# A Nanobody on a RelE/ParE Family Toxin: Residue Changes at the Interface

The target is a type II toxin-antitoxin system toxin of the RelE/ParE family, from Gammaproteobacteria; the sequence shown may be one domain of it. In bacteria, such toxins are held in check by a partner antitoxin.

Target sequence: MGNQSTTIRITKTFDNTVDSAISHLALYTNEDDVIDRVIALINHFETHVLDNPYIYSRCIELTQLGVASVREFNYDGFRILYEVQKNRDDSLTIEVLLLLLQNQSIQNQLIEHCLLYK

The binder is a nanobody, a single antibody domain that meets its target mainly through three loops, the CDRs. Its residues are numbered sequentially along the chain.

Starting design: QVQLQESGGGLVQPGGSLRLSCAASGLTLDDYNMGWFRQAPGKEREFVAMIFSRRGLTDYADSVKGRFTISRDNGKNTVYLQMDSLKPEDTAVYYCAALDPYYLQKRREEAYQSWGQGTQVTVSS

Predicted complex (target, then binder):
């Protein structure tokens, strides 16, 4: 097994789901506190998923729809959906797909964000 | 060709303030996450602060949170680090760096694509 480096990539769609989550939660609480929670989420995700990309369980909703490649990181009422891609040189790329609140429908978020952005 | 140039370092007494600047060319600040790192003599380079390209979100190392403020002026294509309540342990060479906003590992120096040459900050009586 050669040297393995891991990168974490996001999309414009993920960025937009972060914005949507902040805007939604800021209706109910102080926006700076919401931003602090989101930064903490990103930092915890970065730390834990770089060390072990496969540690978190597959997303049950997507697995039941026939998509078994998506994993789910849960922290502080947030869900990060991501995939692990093995590159040609055996390095790993973590593709971060969506940020959801725990009560949000994946289908609604895909419709809202995938119709406008990739 | 991307170039980052830091300025504003110097000698300051404990409790004092400095403002570092990082002028960028060859990139537009809106398209990058911009960070500051520092390296004290004999130590590894460590994360200080980062400002995201979107929404102006910021992240700070625990050791500087509440004392340092990162900001940007897109009109001048410049990132700033306002350093208040400086302590001797803040003595270091400070580096500006640019991160492709589609990479999330923002606290790891290995993730950053472009670096400045650094500016010395010395906090001493």
């Amino acid at each position: 097994m050669g040297n393995q480096s891991t990168t974490i990539r996001i999309t414009k769609t993920f960025d937009n789901t972060v914005d949507s989550a902040i805007s939604h939660l800021a209706l109910y609480t102080n926006e700076d506190d919401v931003i602090d929670r989101v930064i903490a989420l990103i930092n915890h995700f970065e730390t834990h998923v770089l060390d072990n990309p496969y540690i978190y369980s597959r997303c049950i909703e997507l697995t039941q729809l026939g998509v078994a490649s998506v994993r789910e990181f849960n922290y502080d009422g947030f869900r990060i959906l991501y995939e692990v891609q093995k590159n040609r040189d055996d390095s790993l790329t973590i593709e971060v797909l969506l940020l959801l609140l725990q009560n949000q429908s994946i289908q609604n978020q895909l419709i809202e964000h995938c119709l406008l952005y990739k | 060709q991307v170039q980052l140039q830091e300025s504003g370092g110097g000698l300051v007494q404990p409790g004092g303030s400095l403002r570092l600047s990082c002028a960028a060319s060859g990139l537009t600040l809106d398209d990058y996450n911009m960070g500051w790192f520092r390296q004290a003599p004999g130590k590894e380079r460590e994360f200080v602060a980062m400002i995201f390209s979107r929404r102006g979100l910021t992240d700070y190392a625990d050791s500087v949170k509440g004392r340092f403020t990162i900001s940007r002026d897109n009109g001048k294509n410049t990132v700033y680090l306002q350093m208040d309540s400086l302590k001797p342990e803040d003595t270091a060479v400070y580096y500006c760096a640019a991160l492709d906003p589609y990479y999330l590992q923002k606290r790891r120096e290995e993730a950053y694509q472009s670096w400045g040459q650094g500016t010395q900050v010395t906090v001493s009586s």

Every structure and every outcome described here is computed; nothing has been measured at the bench.

In the starting model, two loops carry the interface. CDR3 lies along a target strand, where L104 and Y102 pair backbone to backbone with target I8 and I10. The L104 side chain fills a greasy pocket formed by target I8, I10, I42 and F45, while the Q105 side chain hydrogen-bonds to the backbone of target I8. CDR2 sits over the target's helices. There R55 forms salt bridges with target D19 and E31, L57 rests on target I35 and I39, and R54 pairs with target D15 and D19 but lies close to the like-charged K12. Each mutant below is compared with the working design, the best one so far.

Mutant 1. Two CDR3 neighbors change: L to F at position 104 and Q to L at position 105. Once this mutant is considered, binding to the target is expected to decrease greatly relative to the working design, which stays as it is. L104 is the pocket-filling residue and Q105 the one bonded to the I8 backbone. The model does not settle on a reliable placement for the mutant, so its contacts cannot be read. A plausible inference is that the larger F fits the pocket poorly while L gives up the polar group of Q, but the two effects cannot be separated.

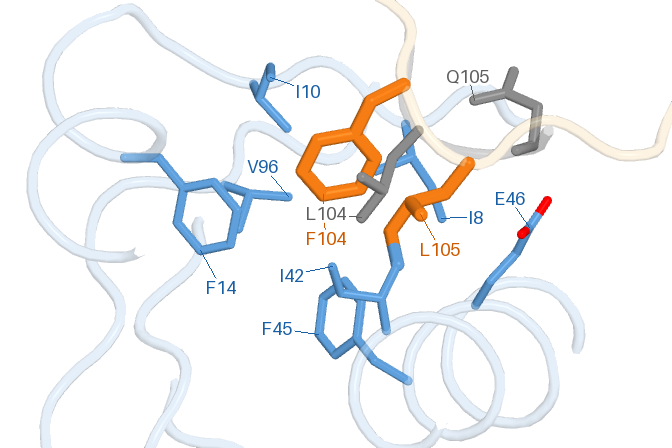
L to F at position 104 and Q to L at position 105, with target residues I8, I10, I42, F45 and E46; the old side chains are gray, the new ones orange and the target's residues blue. Each close-up shows one of several predicted models, with close polar atoms joined by dashes; the text goes by what most predictions agree on, which may be fewer bonds.

Mutant 2. Consider T to I at position 58 in CDR2 with Y to R at position 102 in CDR3. Relative to the working design, the predicted affinity for the target is neither raised nor lowered to any clear degree, and the changes are not kept. Position 58 only grazes target I39 before and after. At 102, the Y ring lies on target I10 and T11; R loses that packing and comes near target R9, a like charge, yet keeps the backbone pairing with I10. That retained pairing may be why the exchange costs so little.

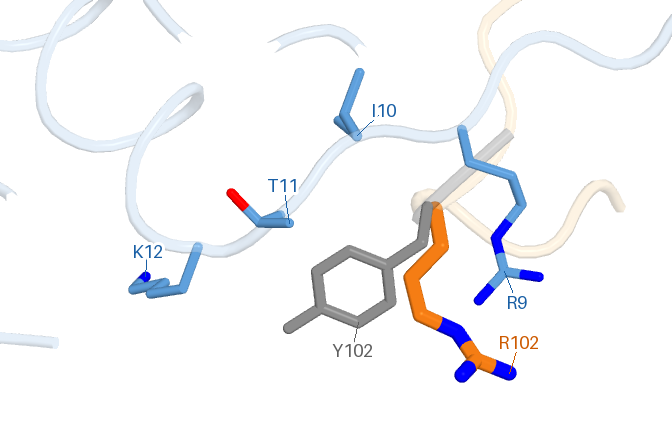
Y to R at position 102, with target residues R9, I10, T11 and K12.

Mutant 3. The changes are R to L at position 55 and L to V at position 104. Relative to the working design, this mutant is predicted to bind much worse, and it is set aside. R55 holds target D19 and E31 through its charge, and L104 occupies the greasy pocket. Again the model gives no dependable placement. L cannot form salt bridges and V is smaller than L, so either change could plausibly hurt; the pair does not show which does.

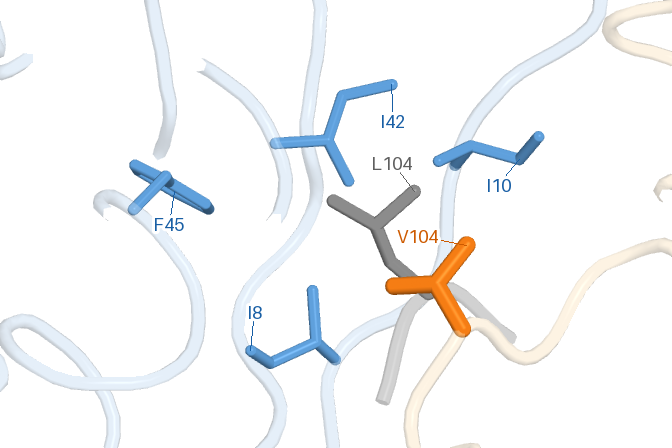
L to V at position 104, with target residues I8, I10, I42 and F45.

Mutant 4. Here Y becomes I at position 103 and K becomes H at position 106, both in CDR3. Versus the working design, this mutant is predicted to bind better, and it becomes the new working design. Y103 packs on target R9, whereas I103 makes only light contact with I8 and R9. K106 has a salt bridge with target E46 and a hydrogen bond to N43; H106 keeps only the bond to N43. On paper, contacts are lost, so the listed interactions do not explain the gain.

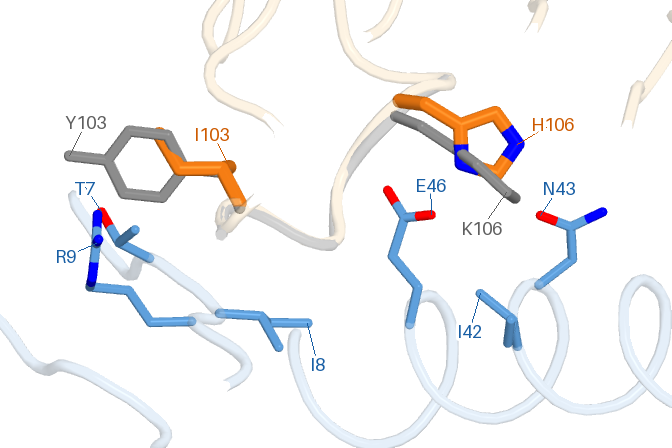
Y to I at position 103 and K to H at position 106, with target residues T7, I8, R9, I42, N43 and E46.

Mutant 5. In CDR2, R becomes F at position 54 and T becomes I at position 58. For the binder carrying these changes, the modelled association with the target is favored over the working design, and both are carried forward. R54 sits near target K12, a like charge. F54 instead packs on target D15, V18 and D19. I58, like T58, only skims I39. The likeliest reason is that an uncharged aromatic ring covers this helix face without repelling K12, although position 58 changes too.

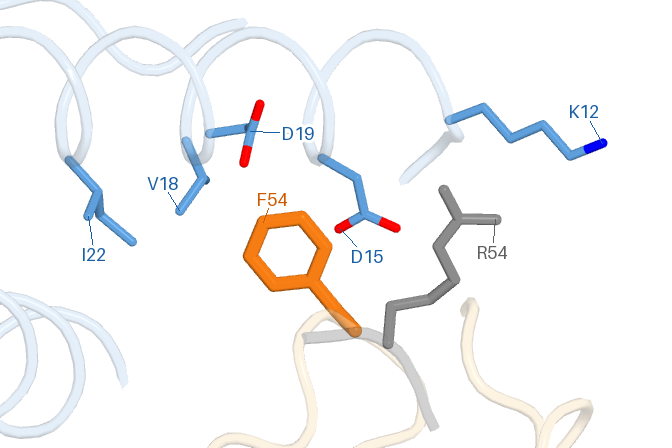
R to F at position 54, with target residues K12, D15, V18, D19 and I22.

Mutant 6. In CDR3, Y changes to E at position 102 and R to Y at position 107. Once this mutant is considered, binding to the target is expected to decrease relative to the working design, which is retained. E102 gains a salt bridge with target R9 and keeps the backbone pairing with I10, but loses the ring's packing on I10, T11 and K12. Y107 still packs on target N43 and adds contact with E46. Nearby, R108 loses its salt bridge with E46. These mixed gains and losses do not clearly account for the decline.

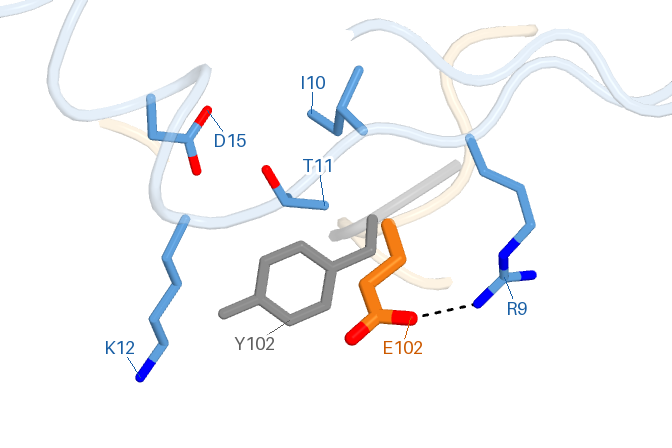
Y to E at position 102, with target residues R9, I10, T11, K12 and D15.

Mutant 7. Consider R to Y at position 55 with D to G at position 100. Relative to the working design, the predicted affinity is lowered by a large margin, and neither change is kept. Y55 packs on target D19, I22, E31 and I35 and hydrogen-bonds to E31, so it is far from idle. What it lacks is the positive charge that R55 sets against D19 and E31, a probable cause of the loss. G100 also gives up the light contact D100 has with target R9.

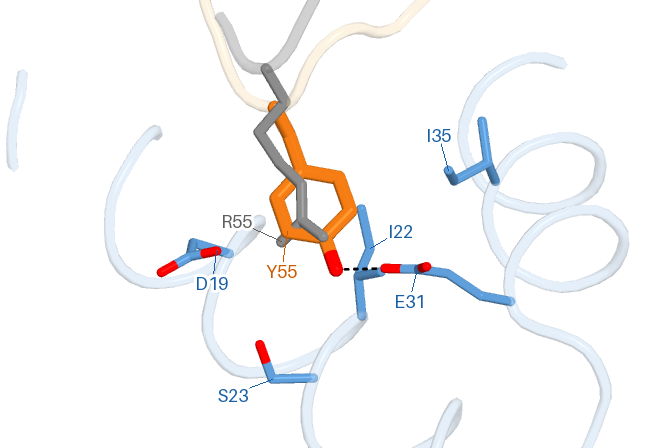
R to Y at position 55, with target residues D19, I22, S23, E31 and I35.

Mutant 8. Two CDR2 changes come together: R to K at position 55 and I to Y at position 58. Relative to the working design, this mutant is predicted to bind worse, and the working design stands. K55 keeps the positive charge but has no steady contact with the target, so the salt bridges with D19 and E31 vanish. Y58 merely brushes target I39, as I58 does. The inference is that charge helps at position 55 only when the side chain actually reaches its acidic partners.

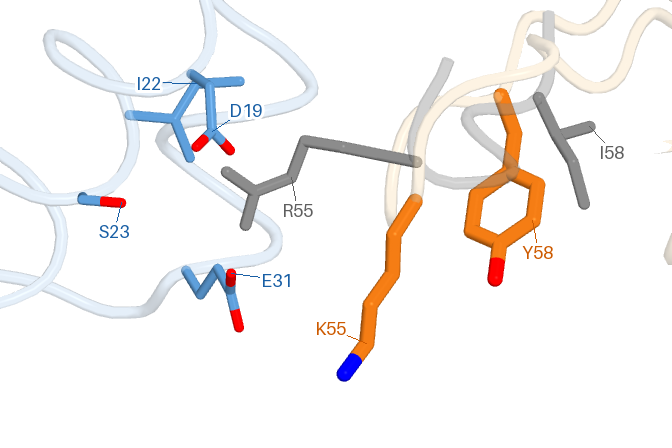
R to K at position 55 and I to Y at position 58, with target residues D19, I22, S23 and E31.

Mutant 9. L becomes R at position 57 in CDR2, and H becomes Y at position 106 in CDR3. Versus the working design, this mutant is expected to bind much less well, and it is not carried forward. L57 rests on target I35 and I39; R57 leaves them for a salt bridge with D19. Y106 keeps the hydrogen bond to target N43, but D59 loses its own bond there. A charged side chain in place of a greasy one against two isoleucines is the likely fault.

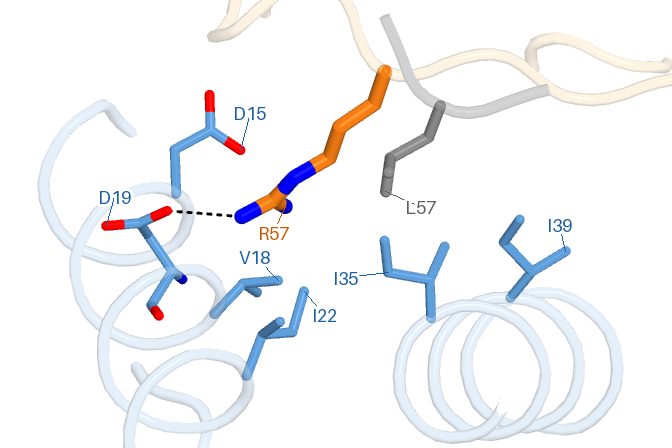
L to R at position 57, with target residues D15, V18, D19, I22, I35 and I39.

Mutant 10. The changes are F to T at position 54 and Q to F at position 105. For the binder carrying them, the modelled association with the target is strongly disfavored relative to the working design, which remains. T54 swaps the ring's packing on target D15, V18 and D19 for a hydrogen bond to D15. F105 still packs broadly, but cannot reproduce the side-chain bonds Q105 makes to the backbone of target T6 and I8. Lost packing at 54 and lost polar bonding at 105 may both contribute.

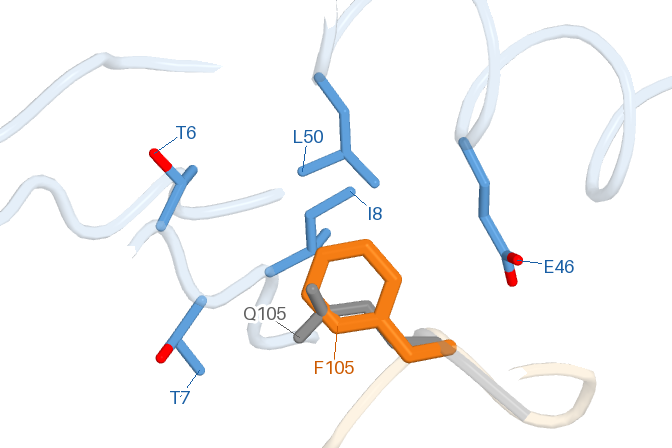
Q to F at position 105, with target residues T6, T7, I8, E46 and L50.

Mutant 11. R changes to Y at position 55 and L to H at position 104. Once this mutant is considered, binding to the target is expected to decrease greatly relative to the working design, which is unchanged. R55 is the salt-bridging residue and L104 the pocket-filling one. No trustworthy placement emerges from the model. H is more polar than L and so probably suits the greasy pocket less well, but the change at 55 may matter as much.

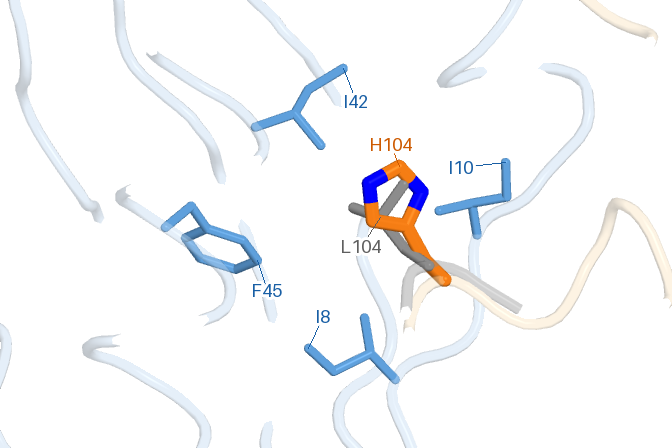
L to H at position 104, with target residues I8, I10, I42 and F45.

Mutant 12. Consider Q to R at position 105 with R to H at position 107, both in CDR3. Relative to the working design, the predicted affinity is lowered substantially, and the changes are dropped. R105 gains a salt bridge with target E46 and keeps a bond to the T6 backbone, but loses the one to I8. H107 still packs on target N43. The new charge pair evidently does not compensate in the model; the lost bond to I8 is one possible reason.

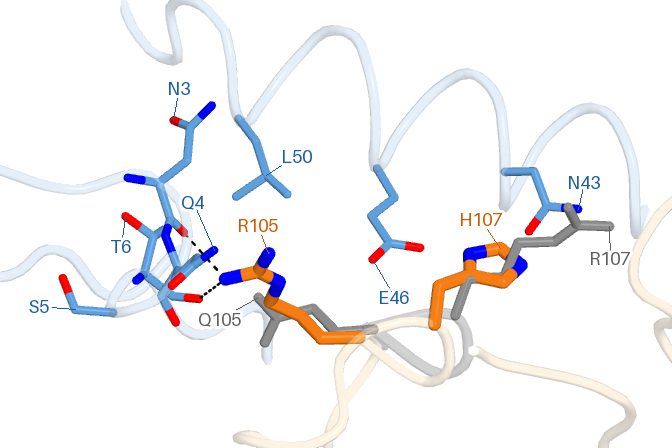
Q to R at position 105 and R to H at position 107, with target residues Q4, S5, T6, N43, E46 and L50.

Mutant 13. In CDR2, F becomes R at position 54 and D becomes H at position 59. Relative to the working design, this mutant is predicted to bind worse, and it is not adopted. R54 gains a salt bridge with target D15 but returns to the neighborhood of K12 and loses the ring's packing. H59 keeps what D59 has: packing on target I39 and a hydrogen bond to N43. The contacts therefore point to position 54, where like charges again lie close, though the pair does not prove it.

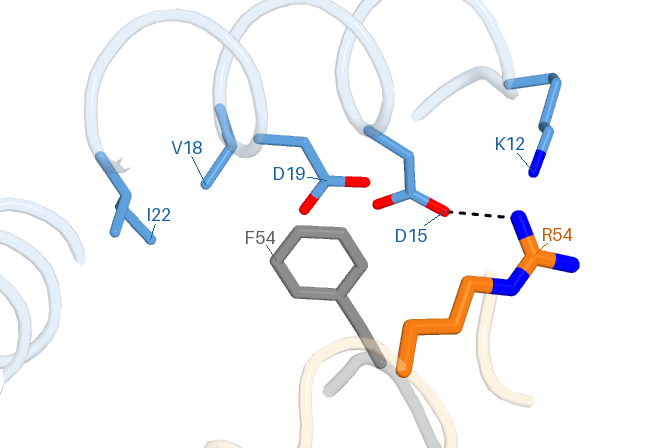
F to R at position 54, with target residues K12, D15, V18, D19 and I22.

Mutant 14. R changes to M at position 55 and D to Q at position 59. Versus the working design, this mutant's predicted binding is much weaker, and the working design holds. M55 packs on target D19 and I22 but has no charge to offer D19 and E31. Q59 stays on I39 yet loses the hydrogen bond to N43. The missing salt bridges are a likely cause, with the lost bond at 59 a possible second.

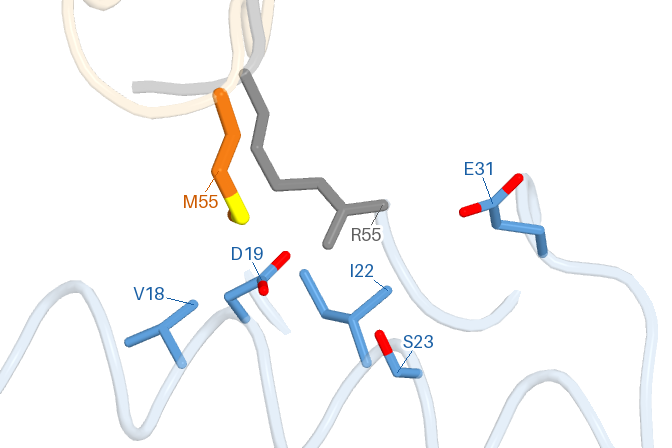
R to M at position 55, with target residues V18, D19, I22, S23 and E31.

Mutant 15. L becomes M at position 57 in CDR2, and A becomes K at position 111 in CDR3. For the binder carrying these changes, the modelled association with the target is favored over the working design, and both are kept. M57 still packs on target I35 and I39 and adds V38. A111 has no steady contact, whereas K111 hydrogen-bonds to the backbone of T6 and to T7. Some contacts at 105, 106 and 107 disappear. The added contacts of both side chains may explain the gain, but their shares are unknown.

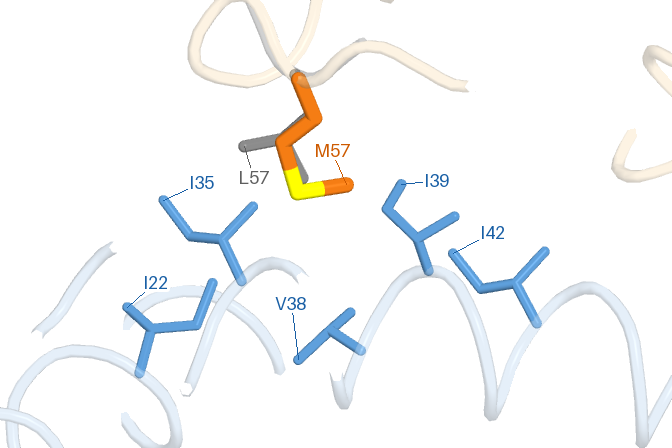
L to M at position 57, with target residues I22, I35, V38, I39 and I42.

This last mutant is the best design overall, predicted to bind far better than the starting one. It differs from it at six positions: F54, M57, I58, I103, H106 and K111.

Final design: QVQLQESGGGLVQPGGSLRLSCAASGLTLDDYNMGWFRQAPGKEREFVAMIFSFRGMIDYADSVKGRFTISRDNGKNTVYLQMDSLKPEDTAVYYCAALDPYILQHRREEKYQSWGQGTQVTVSS

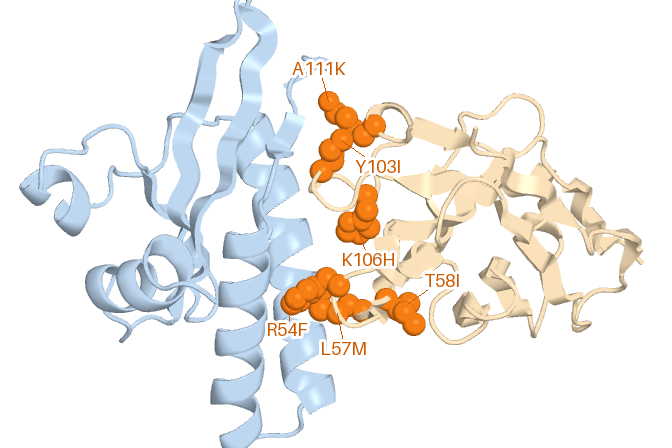
The whole final complex, with the target pale blue, the binder pale orange and the side chains that differ from the start shown as orange spheres.

What this target wants from a binder, as far as the predictions go, is a greasy, strand-pairing CDR3 and a CDR2 that joins packing to one well-placed positive charge. At position 104, the predictions favor L in the pocket of I8, I10, I42 and F45; F, V and H all appear in much weaker mutants, always beside another change. At 105, they favor Q, whose side chain bonds to the target backbone; L, F and R fare badly, again in pairs. At 55, R is favored for its reach to D19 and E31, since K, L, M and Y all accompany losses. At 54, an aromatic ring looks better than R or T, and at 57 a flexible greasy side chain looks better than a charged one. Position 102 seems to tolerate R, while E appears in a weaker pair. K at 111 is promising, and so are I at 103 and H at 106, but none has been tested alone. The main things to avoid are a positive charge beside K12, a charged side chain over I35 and I39, and the loss of the salt bridges at 55, even when new packing seems to replace them.